# Tuning an antibody against a response regulator receiver domain

The target is a response regulator receiver domain-containing protein from Bacteroidota, possibly represented here by just one domain.

Target sequence: MKRKLNSILLVDDDPDDNFYHQIVINKMNMVNQIDIAANGIEALAYLKKEECVAPDIIFLDLNMPKMNGWEFLEEYKHLGISVKAKVLIVILTTSANPDDIKRAKEIEDVTGFETKPLTKELLREILEQHFQDYL

The binder is an antibody Fv, made of heavy and light variable domains.

Starting design: VH: EVQLVESGGGLVQPGGSLRLSCAASGFTDDDLYFHWVRQAPGKGLEWVASIYDDLGEIYYADSVKGRFTISADTSKNTAYLQMNSLRAEDTAVYYCARYDFDLYSSAFAYWGQGTLVTVSS VL: DIQMTQSPSSLSASVGDRVTITCRASQSIRNKLAWYQQKPGKAPKLLIYSASTLQSGVPSRFSGSRSGTDFTLTISSLQPEDFATYYCQQVYSPYLFTFGQGTKVEIK

Modelled complex:
Amino acid sequence: MKRKLNSILLVDDDPDDNFYHQIVINKMNMVNQIDIAANGIEALAYLKKEECVAPDIIFLDLNMPKMNGWEFLEEYKHLGISVKAKVLIVILTTSANPDDIKRAKEIEDVTGFETKPLTKELLREILEQHFQDYL
Amino acid sequence: EVQLVESGGGLVQPGGSLRLSCAASGFTDDDLYFHWVRQAPGKGLEWVASIYDDLGEIYYADSVKGRFTISADTSKNTAYLQMNSLRAEDTAVYYCARYDFDLYSSAFAYWGQGTLVTVSS
Amino acid sequence: DIQMTQSPSSLSASVGDRVTITCRASQSIRNKLAWYQQKPGKAPKLLIYSASTLQSGVPSRFSGSRSGTDFTLTISSLQPEDFATYYCQQVYSPYLFTFGQGTKVEIK
Repeated sequence: MKRKLNSILLVDDDPDDNFYHQIVINKMNMVNQIDIAANGIEALAYLKKEECVAPDIIFLDLNMPKMNGWEFLEEYKHLGISVKAKVLIVILTTSANPDDIKRAKEIEDVTGFETKPLTKELLREILEQHFQDYL
Repeated sequence: EVQLVESGGGLVQPGGSLRLSCAASGFTDDDLYFHWVRQAPGKGLEWVASIYDDLGEIYYADSVKGRFTISADTSKNTAYLQMNSLRAEDTAVYYCARYDFDLYSSAFAYWGQGTLVTVSS
Repeated sequence: DIQMTQSPSSLSASVGDRVTITCRASQSIRNKLAWYQQKPGKAPKLLIYSASTLQSGVPSRFSGSRSGTDFTLTISSLQPEDFATYYCQQVYSPYLFTFGQGTKVEIK
């Protein structure tokens, strides 16, 4: 890549998925920093930090304790433009439920809906579609 | 084809040291992700240590923390297990293992044949 | 810490028998469980990962299933080469891997 992404935020309570996904992303040598939030509450706290530079991509799991992915998206829509302006949200979940896919397409803040696992091929597609100037 | 080859086992007195090696070959990338698993004679499998070199992360089982050190050498595609302050209960066959990235699972898909460490006075 | 309780510790069976081995996790590990076969003097061999996915080259008589925190390895029709020790392993926590105690399958 000519230019690396600044950061990616993984929002997922599954430690094995977070661990595996960090390895996949690092193998692509595509980003300077990967951060993890274990649920929607932690993700919102991350985004609301005074010193936060918004991540380039959020990979959002739907099924999490305390605040699930849908509840996170409801709160996320009320965040200010300075937080949201450059963030790509991709739902990444174990379910390919047609109702969930339809619901995700109706949410303006959501860019994509994908099933686990996060693969090198999926990451390459995201870079080609949304970060072509970085290639 | 993927191969893992352990070496460095042997007979050592309690309180002694040994260094095990695990040489990897046939991987499609240079990632140094290694696990050490041991099996005492007639006993089950016990995870010992893991290194995820490109993440800068290392983990140990409580039974070996402070005595064992795992490391990796990228230029040789080799992991090491430095075992200090050895005890009789460390007597085991030591396997190195690695996951298969393409399975999208942390299960240990590849294993070496093991190297025997005997700690006896 | 995640404990894996495997049962039985041993069993005797005849060729052609259906064999069932169970493993219980002390907490939810989702589908993050692997099964291994080990023959005397040999390294373990991965049979099943992600609770129910068969590793390449493993015969279809092997299967895995999950019900909550209970996991089952089934051999539908035991063959002579299946006499071995079987281990489950949780891989839910990438910084602490736990094996079950093992199940020795012996010829009757």

The site centers on a target helix running from P15 to K27, flanked by the acidic loop residues D13 and D14 and by the stretch from K116 to E121. Binder residues carry the prefix H: (heavy) or L: (light) and are numbered sequentially along each chain; target residues have no prefix.

All structures and changes in binding here come from prediction, not measurement. Each round makes swaps in the template, the best design so far, and is compared with it.

## Round 1

With H:Y104->R / L:R30->P, predicted binding is weaker. In the template, H:Y104 of CDR-H3 rests against Y20, P117 and T119, while L:R30 of CDR-L1 forms salt bridges with D13 and D14. The variant has no reliable pose. Losing either the ring or the charge pairing could be responsible.

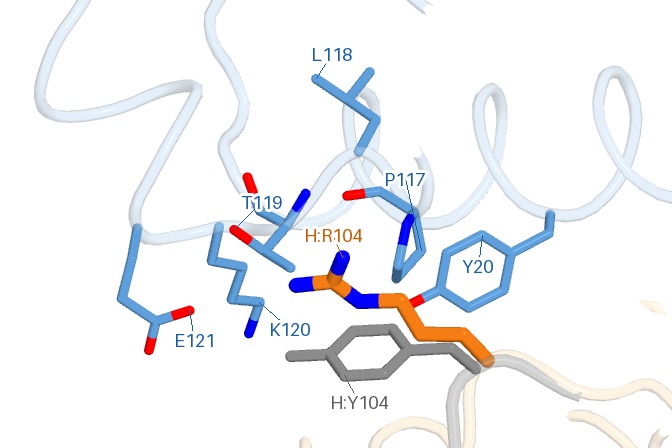
H:Y104->R near Y20, P117 and T119, with the variant laid onto the template's pose; in close-ups, old side chains are gray, new ones orange and target residues blue. In every panel, a dashed line is a polar contact in that particular model; only those that persist from model to model count as bonds in the text.

## Round 2

L:Y92->D leaves predicted binding about the same, so the template stays. This CDR-L3 tyrosine lies against P15 and makes a backbone hydrogen bond with D16. Aspartate puts negative charge near D14 and D16, and H:F101 and L:P94 lose some packing. Neighboring L:S93 gains a backbone hydrogen bond to D16 and contact with F19, which may compensate.

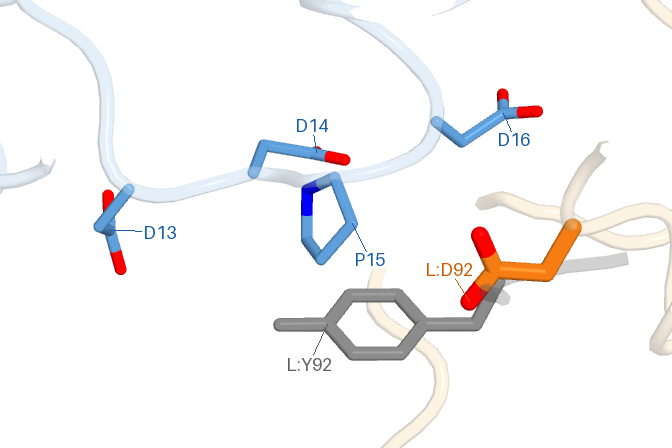
L:Y92->D beside D13, D14, P15 and D16.

## Round 3

H:Y52->V / H:Y104->V ranks far lower. H:Y52, in CDR-H2, normally sits against F19, so two aromatic contacts are disturbed at once, and the model cannot place the variant with confidence. Valine is hydrophobic but probably too short to cover the same surfaces.

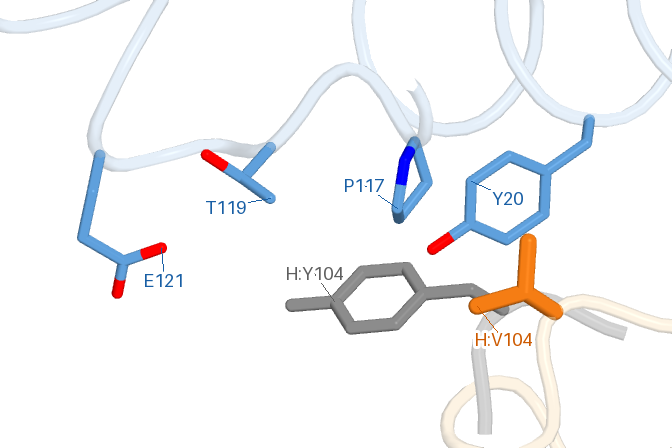
H:Y104->V with Y20, P117, T119 and E121.

## Round 4

The predicted effect of H:Y52->R / H:Y104->S is strongly negative. A charged chain replaces the ring beside F19, and a small polar group replaces the ring beside Y20 and P117. Neither seems suited to these largely nonpolar surfaces, though with no dependable pose this remains an inference.

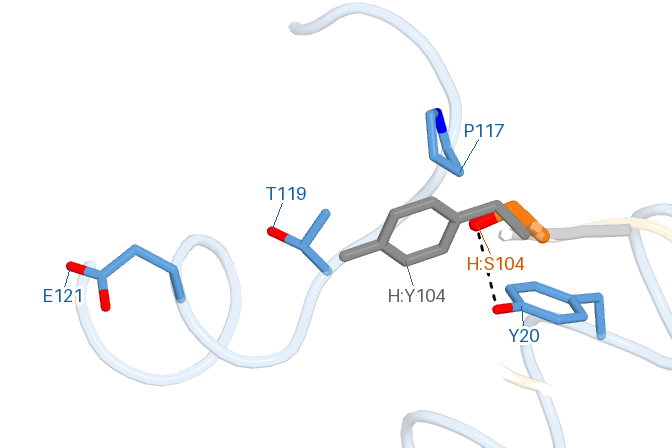
H:Y104->S with Y20, P117, T119 and E121.

## Round 5

H:L55->N / H:Y104->W is predicted to destabilize the complex greatly. The pose is again uncertain. Asparagine removes a hydrophobic CDR-H2 partner of F19, while tryptophan keeps an aromatic surface but is bulkier than tyrosine and lacks its hydroxyl. Either swap could do the damage.

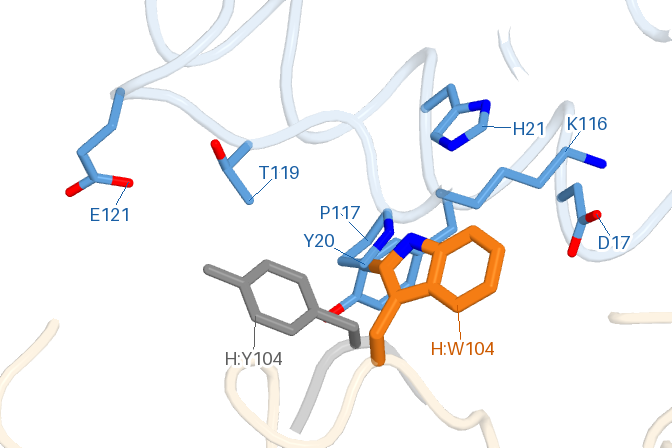
H:Y104->W amid D17, Y20, H21, K116 and P117.

## Round 6

H:Y104->L makes the design much less likely to bind, by the model. This single swap is enough to leave the pose unresolved. Hydrophobicity alone apparently does not satisfy the surface of Y20, P117 and T119. A need for tyrosine's particular shape and hydroxyl would fit all the replacements so far.

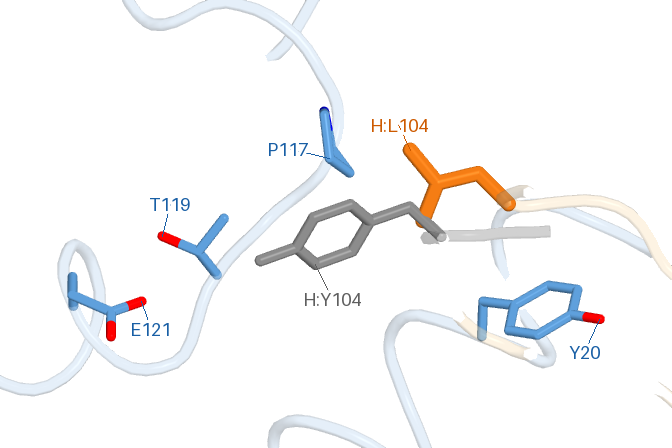
H:Y104->L with Y20, P117, T119 and E121.

## Round 7

H:Y99->P / H:F101->L ranks higher and becomes the template. In CDR-H3, H:Y99 leans on I23, and H:F101 spreads over Y20, I23, V24, K27 and K120. The proline makes no lasting target contact. The leucine keeps Y20, I23 and K27 and adds a backbone hydrogen bond to Y20. Proline may stiffen the loop, or leucine may seat it better; the pair cannot tell us which.

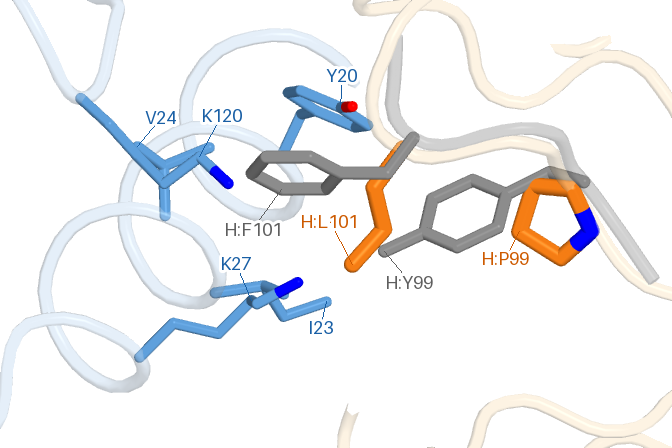
H:Y99->P / H:F101->L with Y20, I23, V24, K27 and K120.

## Round 8

H:L55->I has essentially no predicted effect and is not kept. Leucine now touches F19, Q22 and I23; isoleucine retains F19 and I23, while L:R30 loses its salt bridge with D14. The position seems to accept either hydrophobic shape.

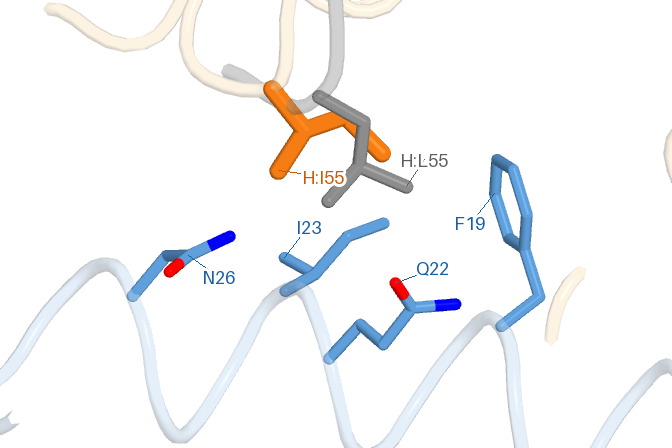
H:L55->I beside F19, Q22, I23 and N26.

## Round 9

Predicted binding is far weaker with H:S106->Y. The CDR-H3 serine hydrogen bonds to D16, and the variant yields no trustworthy pose. Tyrosine also has a hydroxyl, but carries it on a large ring that probably overshoots D16 and crowds the interface.

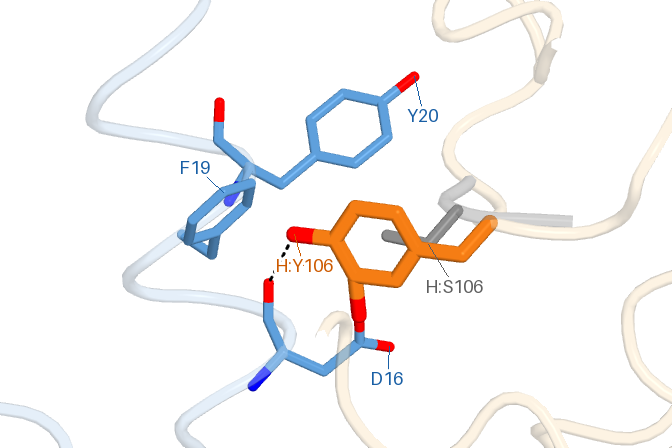
H:S106->Y near D16, F19 and Y20.

## Round 10

H:Y33->L is predicted to stabilize the complex and joins the template. At this CDR-H1 position, leucine packs against I23 just as tyrosine does. Elsewhere, H:D29 loses its salt bridge with K27, and H:Y104 loses contact with V24 and a backbone hydrogen bond to Y20. These contacts do not explain the gain.

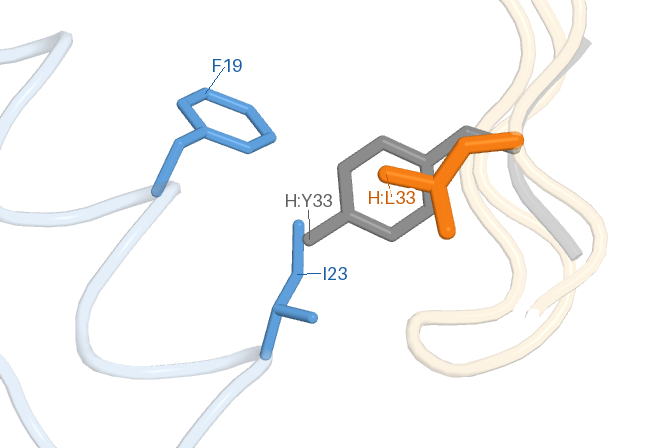
H:Y33->L beside F19 and I23.

## Round 11

H:S106->Y, made on the updated template, ranks much lower. Once more the serine that bonds to D16 is gone and no convincing pose emerges. The repeat supports the idea that this spot needs a small side chain.

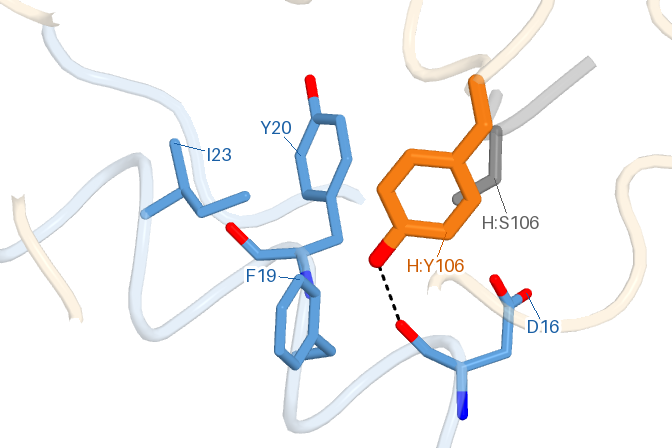
H:S106->Y with D16, F19, Y20 and I23.

## Round 12

For L:Y92->R / L:P94->W, the predicted effect is negative. Arginine gives up the tyrosine's P15 packing and backbone bond, and only grazes D16 despite its opposite charge. Tryptophan, replacing a CDR-L3 proline that rests on P15 and F19, hydrogen bonds to D16 and reaches F19, Y20 and I23. Meanwhile H:S106 loses D16 and H:Y104 loses T119. The new contacts, including a restored H:D29 salt bridge with K27, apparently do not repay those losses.

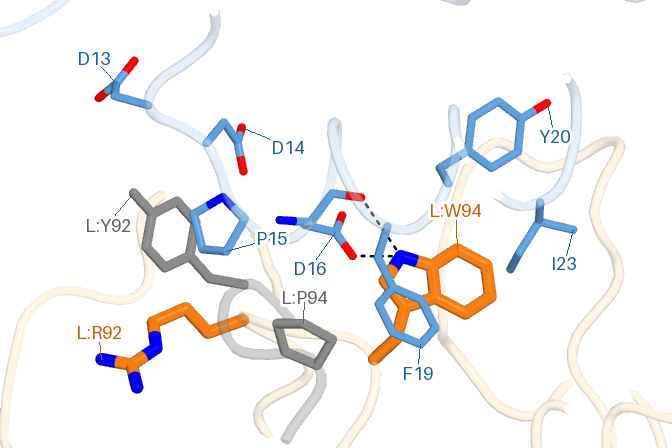
L:Y92->R / L:P94->W with P15, D16, F19, Y20 and I23.

## Round 13

By the model, H:Y52->E / L:Y92->D is far less likely to bind. The tyrosines against F19 and P15 both become acids, and the pose is undetermined. Since L:Y92->D is neutral in round 2, glutamate beside the nonpolar F19 is the likelier problem, but the template has changed and the swaps may interact.

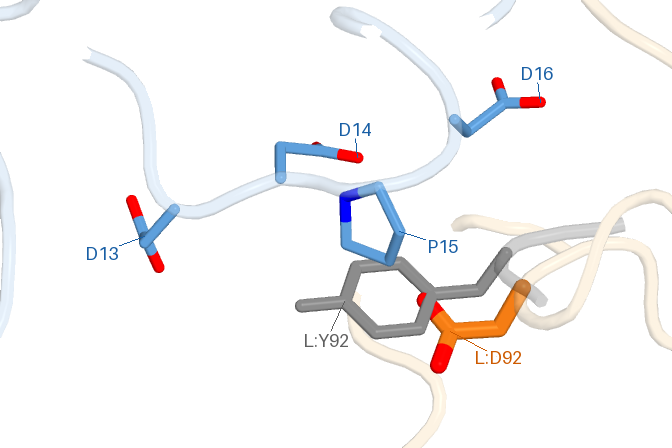
L:Y92->D with D13, D14, P15 and D16.

## Round 14

With H:E57->F, predicted binding is stronger, and the swap is carried forward. The CDR-H2 glutamate has no persistent target contact, whereas phenylalanine settles against F19 and Q22. Its neighbors give up F19: H:Y52 gains contact with I23 and a hydrogen bond to N26, and H:L55 also reaches N26. The benefit plausibly comes from the loop covering more of the helix.

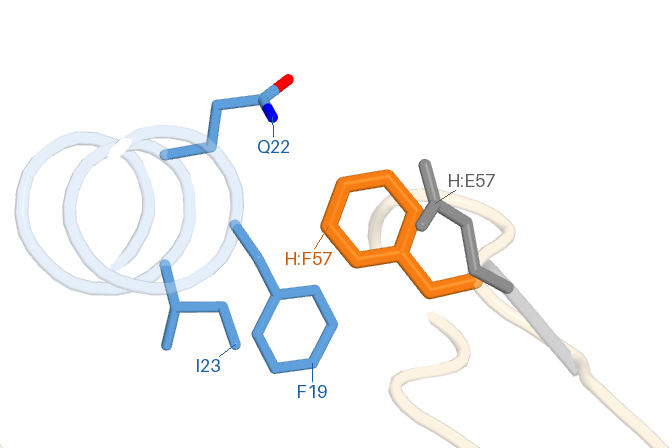
H:E57->F beside F19, Q22 and I23.

## Round 15

H:S105->T / L:F97->Y has a positive predicted effect and becomes the template. In CDR-H3, threonine merely brushes Y20, as serine does. In CDR-L3, tyrosine makes faint contact with F19, where phenylalanine has no regular partner. Such marginal contacts explain little, and neither swap can be credited alone.

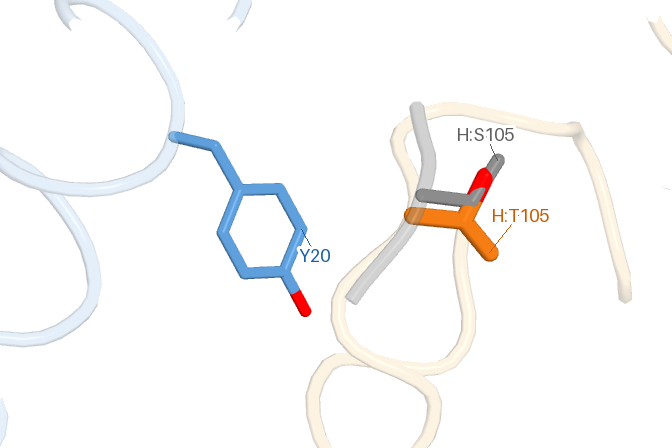
H:S105->T next to Y20.

## Round 16

L:P94->W is predicted to destabilize the complex sharply, so the template stays. Tryptophan keeps proline's contacts with P15 and F19 and adds a hydrogen bond to the P15 backbone. However, H:L55 loses I23, and H:D102 loses a salt bridge with K120. As in round 12, heavy-chain contacts are lost, suggesting that the bulky ring, or the absence of proline's rigidity, shifts the fit.

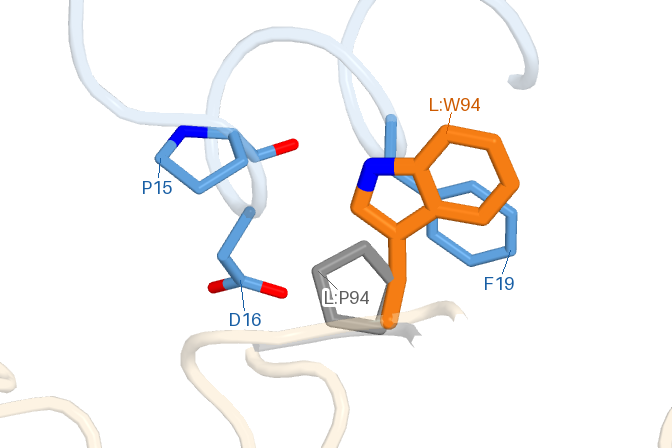
L:P94->W beside P15, D16 and F19.

## The resulting design

The best design is the template from round 15, carrying H:Y33->L / H:E57->F / H:Y99->P / H:F101->L / H:S105->T / L:F97->Y. It ranks far higher than the start, with a confidently predicted interface.

Final design: VH: EVQLVESGGGLVQPGGSLRLSCAASGFTDDDLLFHWVRQAPGKGLEWVASIYDDLGFIYYADSVKGRFTISADTSKNTAYLQMNSLRAEDTAVYYCARPDLDLYTSAFAYWGQGTLVTVSS VL: DIQMTQSPSSLSASVGDRVTITCRASQSIRNKLAWYQQKPGKAPKLLIYSASTLQSGVPSRFSGSRSGTDFTLTISSLQPEDFATYYCQQVYSPYLYTFGQGTKVEIK

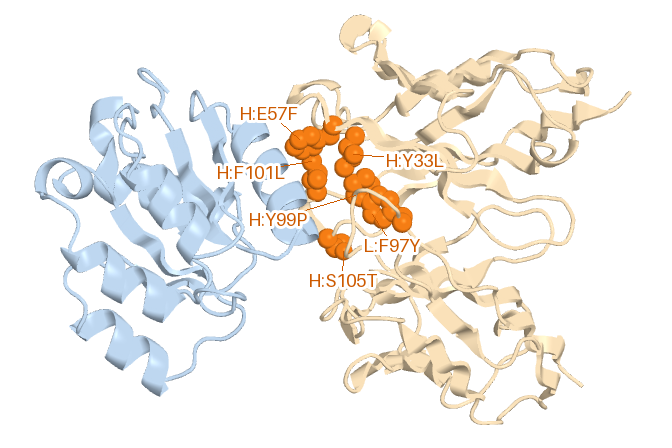
The whole final complex, with the target pale blue, the binder pale orange and side chains that differ from the start as orange spheres.

## What this target wants

The predictions favor hydrophobic cover along the helix: H:L33 and H:F57 on F19, H:Y52 and H:L55 on I23, and H:L101 across Y20, I23 and K27. They favor tyrosine at H:104, spanning Y20, V24, P117 and T119 and hydrogen bonding to the K120 backbone. Near P15 and D16 they prefer compact side chains at H:S106 and L:P94, while H:55 and L:92 allow some variation.

Complementary charges frame this core in the model, though none is tested alone. L:R30 and L:K32 pair with the acidic patch of D13, D14, D16 and D17, while H:D29 meets K27 and H:D102 meets K120.

The predictions argue against replacing H:Y104 and against large rings at H:106 or L:94. Replacing H:Y52 also looks risky, although it is only tried alongside other swaps.